# An antibody Fv meets a response regulator receiver protein

The starting design is an antibody Fv that rests loops from both chains on its target, a response regulator receiver protein from the Microgenomates group. Every structure here, and every gain, loss or tie, is computed rather than measured.

Target: MKKILIIEDDFYIRSLYRQSFLNANYEVDEAADGDEALNLFKTRNYDIILLDIMLPRVNGLDVLRIIRSIASPKSKTSVFVMTNLGSGNETNEAMKIGANKCILKANYEPHQLVKEVDDYLLSKNTANASSQTTVPQSSS

Starting design: VH: DVQLKQSGPGLVQPSQSLSITCTVSGFGFTTLSYHWVRQSPGKGLEWLGVIIEFGVGFYNAAFISRLTISKDNSKSQVFFKMNSLQANDTGIYYCGRALSSTIIGYWGQGTSVTVSS VL: DIQMTQTTSSLSASLGDRVTISCRASQDVGNRVNWYQQKPDGTVKLLIYYSSNLYSGVPSRFSGSGSGTDYSLTISNLEQEDIATYFCQQYNGKVLTFGGGTKLEIK

Predicted starting complex, target first:
């Protein structure tokens, strides 16, 4: 089962995303601010994180910087940065820090966002399977 | 400058429907959330519901059976329709525009609604 | 639903005074508390969001504090224009709930 962390201050947007990913068979954790998010990140592993750039009291990019700075393979967890307004500066900075994709919320209904995440994880798993390929799958 | 201008009737007969239009000035209408809150003598300020980006509504359970919130992005208008009004629905009805979160940042002028027999 | 309680329903103070209005949530709301001012004409404005952040254009004599279940709004150097009813409001869930309000009068 794929695991996602949704970091979004807006309860209604977060609820809508949560339900959409539950319907797509994800295990879903939620955080409404950066402190909740980082606490969950410390104690659990995720296949992907959805990170709103606009969080209370902190810039979501600061959360991303912390995630990318830890001395652990978890620092490479896939992160999609979510934004309400398509500022080129914020998008460019997110990619520099290490976001895997930036999503303009207005362009994606929840089911389309699920598809973007599914397609991304499938592409990543196909690449990982090729490199790992020790295929002791059914035979082990 | 952001303004929310409300229109709608001030006097409603019991069992009738209440319709209020909230017209929003400023840009960014489509990506923002819009709340409805009423104020009554017996219950004070009471949240009724919200319409968010994508046109999805979330409603206070006490009102969900008779309240619909909708919007028209091309006109920058939010619509409030509540059916089956009774005397205890008398009050002032406000629309509100959320900031970049669920925080109501701007309020309309209010629509005074009296439900009389 | 999360209840927000303002135990003081009205308050009288003199110009220049420092006034504190209290608000208690029935459970921890994670600083997701706003403060609103409702003028006698019904006009409502946001003062403070996320417990302590002053909204743009609000005079600096307004401040907010608190955490967990206990929150407060402070007005320093009270002015005539501060005659209003003040509401706390939480947004830590689906349903937004408001305190009963504290009406501030100048004596």
């Amino acid at each position: 089962m794929k695991k996602i962390l949704i970091i979004e201050d807006d309860f209604y947007i977060r609820s809508l995303y949560r339900q959409s990913f539950l319907n797509a068979n994800y295990e879903v954790d939620e955080a409404a601010d950066g402190d909740e998010a980082l606490n969950l990140f410390k104690t659990r592993n995720y296949d992907i994180i959805l990170l709103d750039i606009m969080l209370p009291r902190v810039n979501g990019l600061d959360v991303l910087r912390i995630i990318r700075s830890i001395a652990s393979p978890k620092s490479k967890t896939s992160v999609f940065v979510m934004t309400n307004l398509g500022s080129g500066n914020e998008t460019n900075e997110a990619m520099k820090i290490g976001a895997n994709k930036c999503i303009l919320k207005a362009n994606y209904e929840p089911h389309q966002l699920v598809k973007e995440v599914d397609d991304y994880l499938l592409s990543k798993n196909t690449a990982n399977a090729s490199s790992q390929t020790t295929v002791p799958q059914s035979s082990s | 400058d952001v303004q929310l201008k409300q229109s709608g009737p001030g006097l409603v007969q019991p069992s009738q429907s209440l319709s209020i239009t909230c017209t929003v000035s400023g840009f960014g209408f489509t990506t923002l959330s819009y709340h409805w809150v009423r104020q009554s003598p017996g219950k004070g300020l009471e949240w009724l519901g919200v319409i968010i980006e994508f046109g999805v509504g979330f409603y206070n359970a006490a009102f969900i059976s008779r309240l619909t919130i909708s919007k028209d992005n091309s006109k920058s208008q939010v619509f409030f329709k509540m059916n089956s009004l009774q005397a205890n629905d008398t009050g002032i009805y406000y629309c509100g525009r959320a900031l970049s979160s669920t925080i109501i940042g701007y309020w309309g002028q209010g629509t005074s609604v009296t439900v009389s027999s | 639903d999360i209840q927000m309680t303002q135990t003081t329903s009205s308050l009288s103070a003199s110009l220049g005074d420092r006034v504190t209005i209290s608000c208690r949530a029935s459970q921890d709301v994670g600083n997701r508390v706003n403060w609103y001012q409702q003028k006698p004409d019904g006009t409502v404005k946001l003062l403070i969001y996320y417990s302590s952040n002053l909204y743009s254009g609000v005079p600096s004599r307004f401040s907010g504090s608190g955490s967990g279940t206990d929150y407060s709004l402070t007005i320093s150097n009270l002015e005539q224009e501060d005659i209003a009813t003040y509401f706390c409001q939480q947004y830590n869930g689906k349903v937004l709930t408001f305190g009963g309000g504290t009406k501030l009068e100048i004596k």

Binder residues carry H: (heavy chain) or L: (light chain), and target residues have no prefix. Numbering is sequential along each chain, not an antibody scheme.

Heavy-chain side chains cluster around the target's Tyr12, while H:Phe54 lies against Leu16 and the stretch from Tyr108 to Pro110. L:Arg32 forms salt bridges with Asp9, Asp33 and Glu36. Each variant is made from and compared with the parent sequence, the best design so far.

## CDR-H2 and the light-chain loops

Q: H:Phe54 contacts the Pro110 patch, and L:Lys94 touches Phe11 while its backbone hydrogen-bonds to Tyr12. What happens with H:Phe54 to Asp plus L:Lys94 to Tyr?

A: Predicted affinity falls sharply, and no reliable binding arrangement emerges. A charge on a largely nonpolar patch may be costly, but either mutation could be responsible.

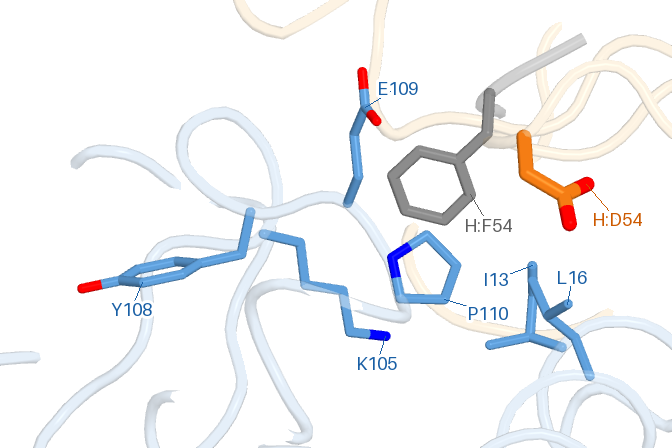
H:Phe54 to Asp near Leu16, Tyr108 and Pro110, with the old side chain gray, the new one orange and target residues blue. In every panel, a dashed line is a polar contact in that particular model; only those that persist from model to model count as bonds in the text.

Q: H:Glu53 only grazes Asn84, Lys105 and Ala106, and L:Asn31 has no consistent contact. How do H:Glu53 to Leu and L:Asn31 to Tyr fare?

A: The variant ranks far better and becomes the parent sequence. H:Leu53 settles against Lys105 and Ala106, H:Thr31 reaches Asn84, and H:Phe54 trades Leu16 for Ala106. L:Tyr31 stays off the target, so nonpolar packing by leucine is the likelier explanation, though neither mutation is tested alone.

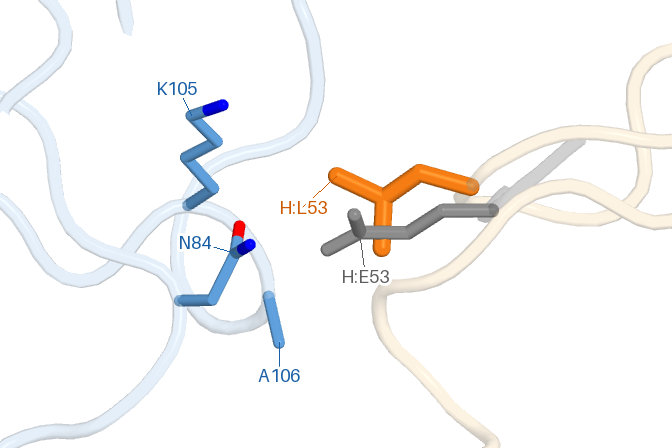
H:Glu53 to Leu beside Asn84, Lys105 and Ala106.

## CDR-H3 at Asp9

Q: H:Ser101 rests on Asp9. What does H:Ser101 to Ala do?

A: Predicted affinity falls. Alanine still touches Asp9, so the contacts do not explain the loss.

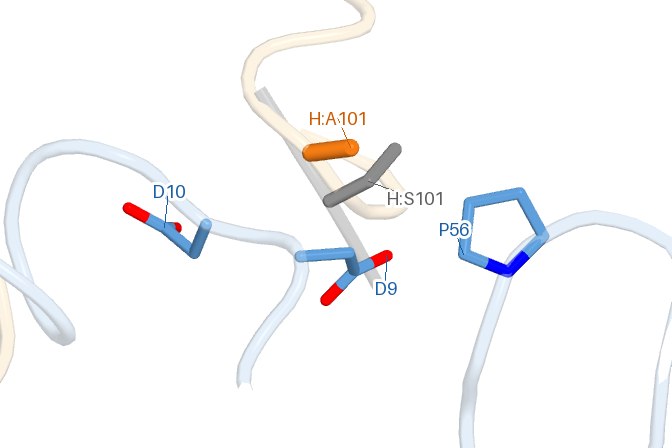
H:Ser101 to Ala near Asp9, Asp10 and Pro56.

## The Pro110 patch

Q: H:Phe54 now spans Ala106, Tyr108, Glu109 and Pro110. How does H:Phe54 to Met compare?

A: It is a poorer predicted binder. Methionine contacts Ile13 and Tyr17 instead, and H:Ile52 loses Ile13. A flexible chain apparently cannot replace the ring's broad face.

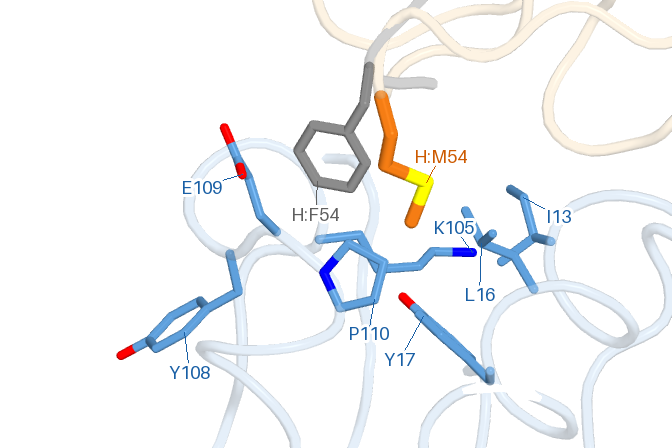
H:Phe54 to Met among Ile13, Tyr17 and Pro110.

Q: Starting from those same ring contacts, what about H:Phe54 to Leu?

A: This ranks far worse. Leucine retains only Pro110, and H:Ile52 again loses Ile13. Hydrophobicity alone seems insufficient, with size and shape also mattering.

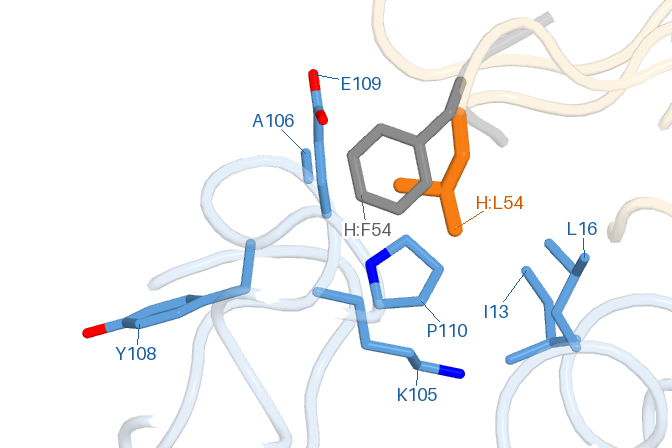
H:Phe54 to Leu near Ala106, Tyr108 and Pro110.

## Across the target's loops

Q: H:Ser101 touches Asp9, and L:Tyr50 leans on Arg57. What follows H:Ser101 to Phe with L:Tyr50 to Leu?

A: Predicted affinity falls. H:Phe101 leaves Asp9 for Leu55 and Pro56, while L:Leu50 meets Pro56 and Arg57. Losing a polar partner for Asp9 could be the cost, as could losing the tyrosine ring.

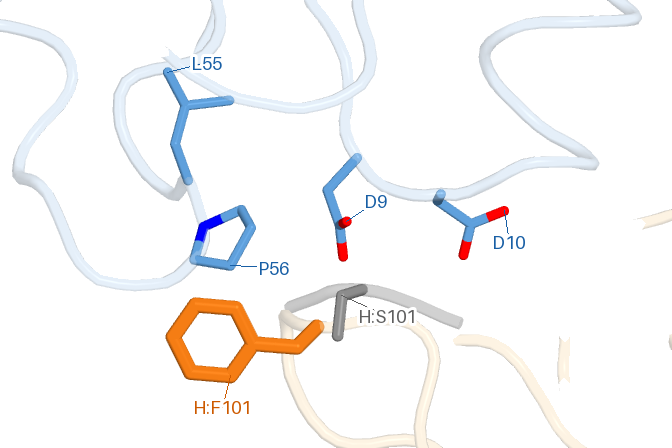
H:Ser101 to Phe with Asp9, Leu55 and Pro56.

Q: H:Thr31 contacts Asn84 and Ala106, and H:Leu53 contacts Lys105 and Ala106. Where do H:Thr31 to Ser and H:Leu53 to Pro lead?

A: The pair ranks worse. Serine keeps only Ala106, proline merely brushes Ile13, and H:Phe54 loses Ala106. Both replacements offer less packing surface, and proline may also constrain the loop.

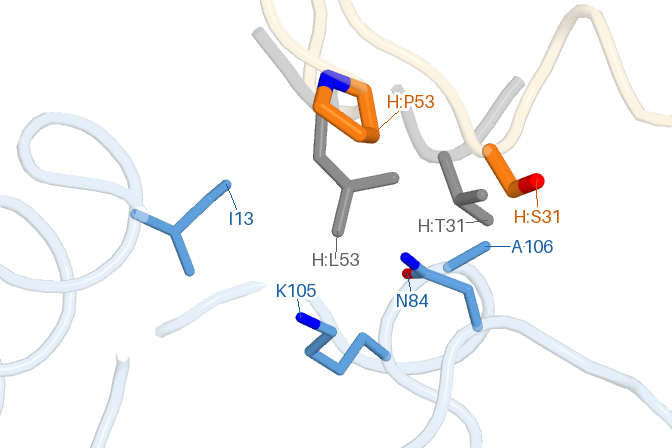
H:Thr31 to Ser and H:Leu53 to Pro near Asn84, Lys105 and Ala106.

Q: In this parent sequence, L:Arg32 forms salt bridges with Asp33 and Glu36. What is the effect of L:Arg32 to Ser?

A: Predicted affinity falls steeply. Serine makes no lasting contact, suggesting that this acidic patch needs arginine's charge and reach.

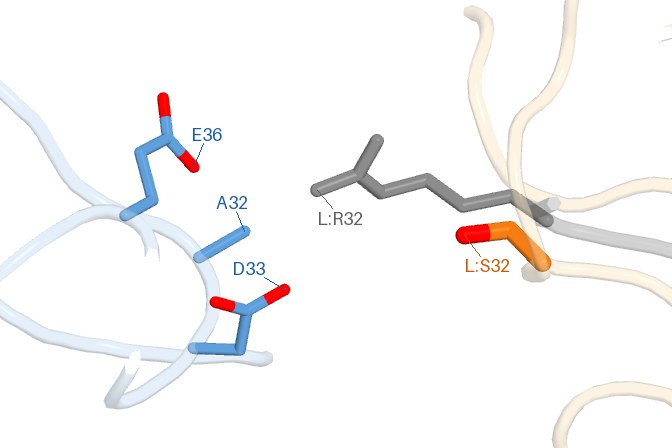
L:Arg32 to Ser opposite Ala32, Asp33 and Glu36.

## Around Phe11 and Tyr12

Q: H:Thr102 sits against Tyr12. How does H:Thr102 to Ser fare?

A: Predicted affinity rises, and the mutation is carried forward. Serine hardly meets Tyr12, but neighboring H:Ser101 gains a hydrogen bond to Asp9 and contact with Asp10. Removing a methyl group may let the loop settle closer to these aspartates.

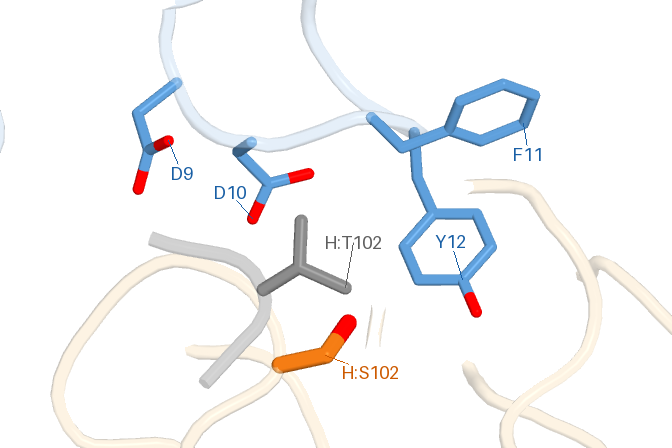
H:Thr102 to Ser beside Asp9, Asp10 and Tyr12.

Q: L:Gly93 skims Phe11 and Tyr12, while L:Lys94 touches Phe11 and bonds to Tyr12 through its backbone. What about L:Gly93 to Tyr with L:Lys94 to Phe?

A: The result is a poorer predicted binder. L:Phe94 keeps the backbone bond and adds packing against Tyr12, while L:Tyr93 remains marginal. Other contacts appear too, but L:Arg32 loses its Asp9 salt bridge, H:Ser101 loses Asp10 and L:Tyr50 loses Pro56, which may outweigh the gains.

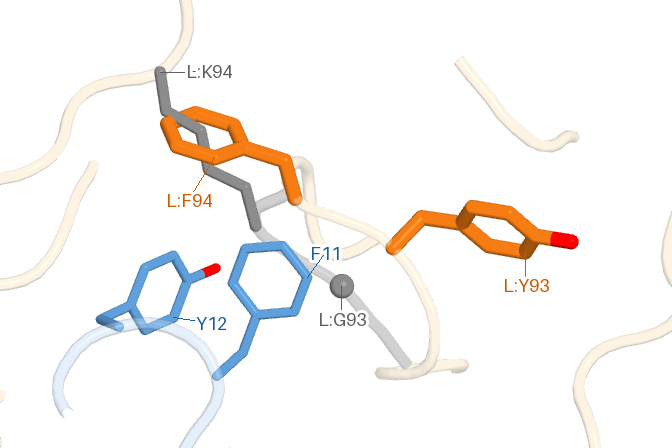
L:Gly93 to Tyr and L:Lys94 to Phe by Phe11 and Tyr12.

Q: From the same glancing contact, what does L:Gly93 to Met do alone?

A: The ranking is about unchanged, and glycine stays. Methionine scarcely engages Phe11 or Tyr12, so its bulk probably goes unused.

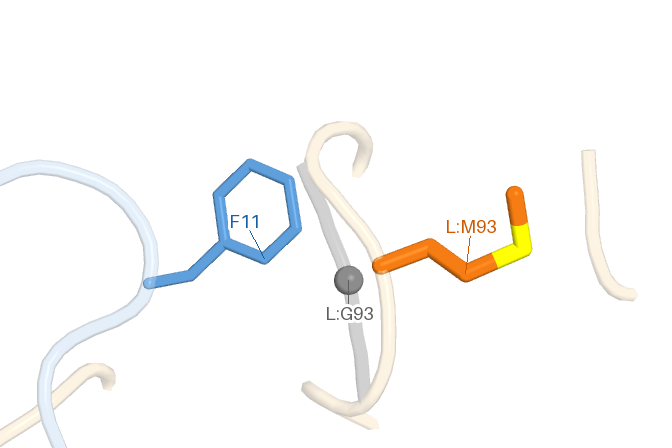
L:Gly93 to Met near Phe11.

## Leu16, Pro56 and Asp10

Q: H:Val56 touches Leu16, and L:Tyr50 lies on Pro56 and Arg57. What comes of H:Val56 to Lys with L:Tyr50 to Trp?

A: Predicted affinity holds roughly level, and neither is kept. The binder shifts, putting L:Trp50 on Met54, Leu55 and Pro56, with H:Lys56 hardly reaching Leu16. Heavy-chain gains at Asn84, Tyr17 and Met54 seem to offset losses at Tyr12, Ile13 and Ala106.

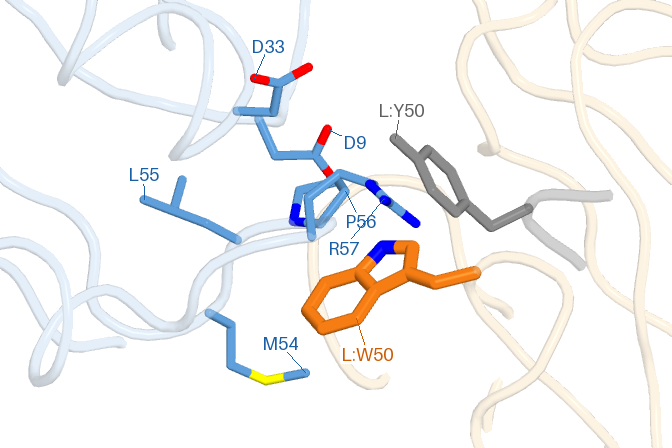
L:Tyr50 to Trp alongside Met54, Leu55, Pro56 and Arg57.

Q: H:Ser33 grazes Asp10, and L:Leu96 grazes Tyr12. How do H:Ser33 to Asn and L:Leu96 to Gly compare?

A: They rank about the same, so the parent sequence stands. H:Asn33 hydrogen-bonds to Asp10 and H:Ser100 to Asp9, while H:Ser101 exchanges its earlier contacts for backbone-mediated bonds with Asp10 and Phe11. The polar network appears rearranged without net benefit.

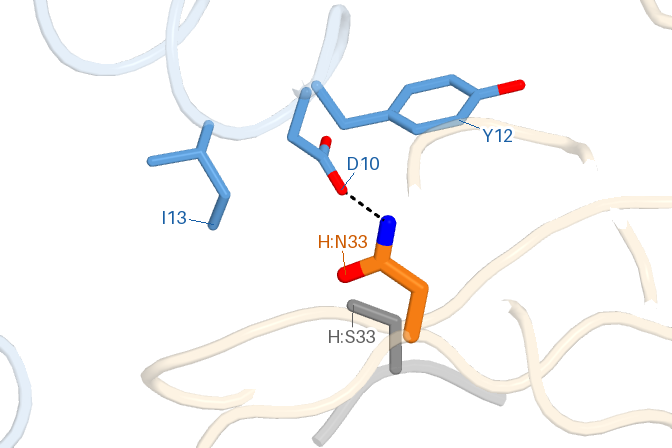
H:Ser33 to Asn near Asp10, Tyr12 and Ile13.

## CDR-H2 and CDR-H3 together

Q: H:Phe54 covers Ala106 and Tyr108 through Pro110, and H:Ser102 brushes Tyr12. What happens with H:Phe54 to Tyr and H:Ser102 to Val?

A: The variant ranks far worse. Tyrosine hydrogen-bonds to Tyr17 and the Lys105 and Tyr108 backbone, and valine contacts Asp10 and Tyr12, but H:Ser101 loses both aspartates. Valine, branched like the earlier threonine, may displace the loop, though a cost from tyrosine cannot be excluded.

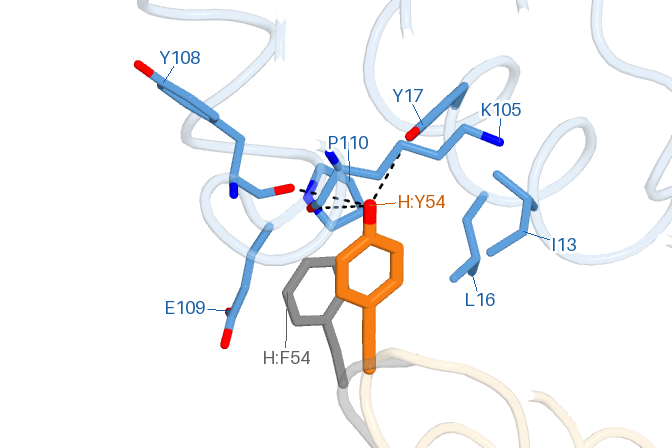
H:Phe54 to Tyr among Tyr17, Lys105 and Tyr108.

Q: H:Phe54 has those same contacts, and H:Ser100 has no regular partner. What happens with H:Phe54 to Trp and H:Ser100 to Arg?

A: This is a better predicted binder, and both mutations are kept. Tryptophan covers Leu16, Tyr17 and Tyr108 through Pro110, hydrogen-bonding to the Lys105 and Tyr108 backbone, while H:Arg100 lies against Met54. The light chain gains hydrogen bonds to Arg57, although H:Trp47 loses Tyr12 and H:Ile52 loses Ile13. A larger ring with an NH donor plausibly suits the patch, but the credit cannot be divided.

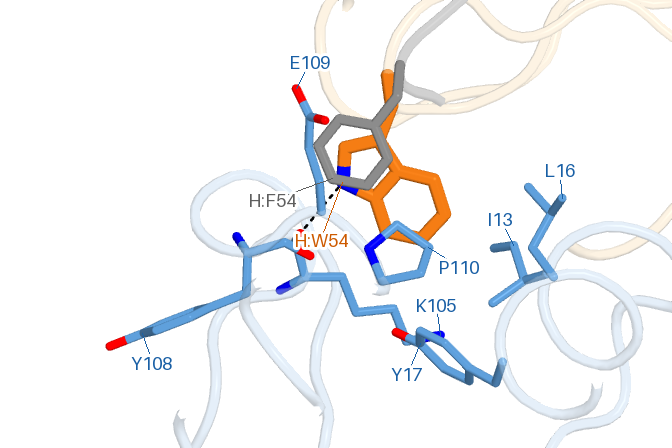
H:Phe54 to Trp among Leu16, Tyr17, Lys105 and Tyr108.

## CDR-H1 and CDR-H3

Q: H:Thr30 has no stable contact, while H:Ser101 hydrogen-bonds to Asp9 and touches Asp10. What do H:Thr30 to Ser and H:Ser101 to Ala do?

A: Predicted affinity barely moves, and neither is adopted. Alanine loses the hydrogen bond but touches both aspartates, and H:Leu53 gains Ile13. Alanine here ranks worse in an earlier parent sequence, so its effect seems to depend on context.

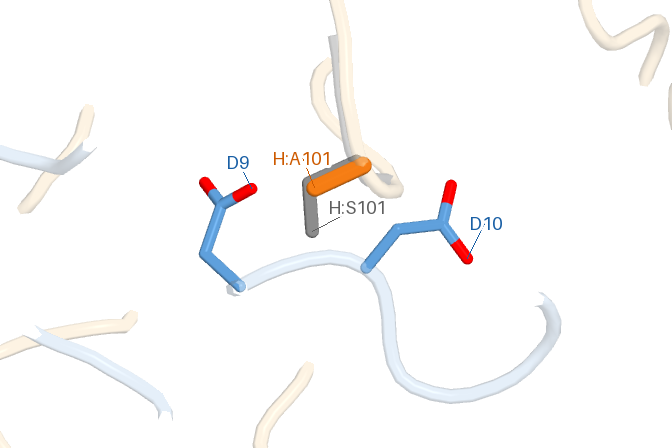
H:Ser101 to Ala beside Asp9 and Asp10.

## What this target wants

The best design ranks far better than the start and has a confidently predicted interface. It carries H:Glu53 to Leu, H:Phe54 to Trp, H:Ser100 to Arg, H:Thr102 to Ser and L:Asn31 to Tyr.

Final design: VH: DVQLKQSGPGLVQPSQSLSITCTVSGFGFTTLSYHWVRQSPGKGLEWLGVIILWGVGFYNAAFISRLTISKDNSKSQVFFKMNSLQANDTGIYYCGRALRSSIIGYWGQGTSVTVSS VL: DIQMTQTTSSLSASLGDRVTISCRASQDVGYRVNWYQQKPDGTVKLLIYYSSNLYSGVPSRFSGSGSGTDYSLTISNLEQEDIATYFCQQYNGKVLTFGGGTKLEIK

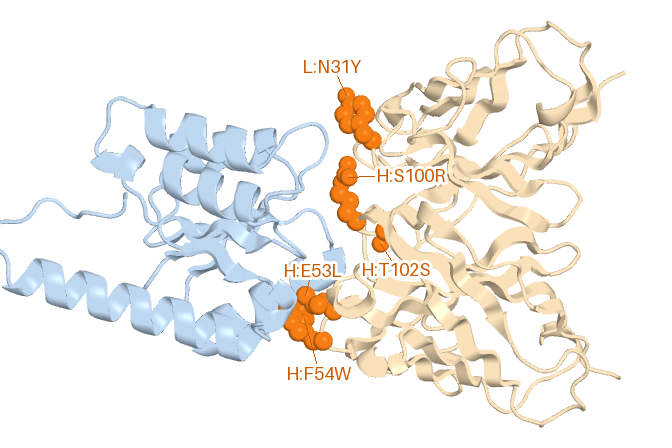
The final complex, with the target pale blue, the binder pale orange and mutated side chains as orange spheres.

The predictions favor a broad aromatic ring at H:54 against the Pro110 patch and a long, positive side chain at L:32 facing Asp9 and Asp33. Single mutations support both, along with small serines at H:101 and H:102, although alanine at H:101 is sometimes tolerated. Nonpolar H:Leu53 against Lys105 and Ala106, and H:Arg100 against Met54, have support only from paired mutations.

The modelled interface also surrounds Tyr12 with H:Val50, H:Ile52, H:Phe58 and L:Lys94, and holds Arg57 through hydrogen bonds from L:Tyr50, L:Ser52 and L:Asn53.

The predictions disfavor nonaromatic residues at H:54, removing the arginine at L:32 and, less certainly, bulk at H:101 or branching at H:102. In these variants, extra contacts bring no predicted benefit when they displace existing ones at the acidic patch.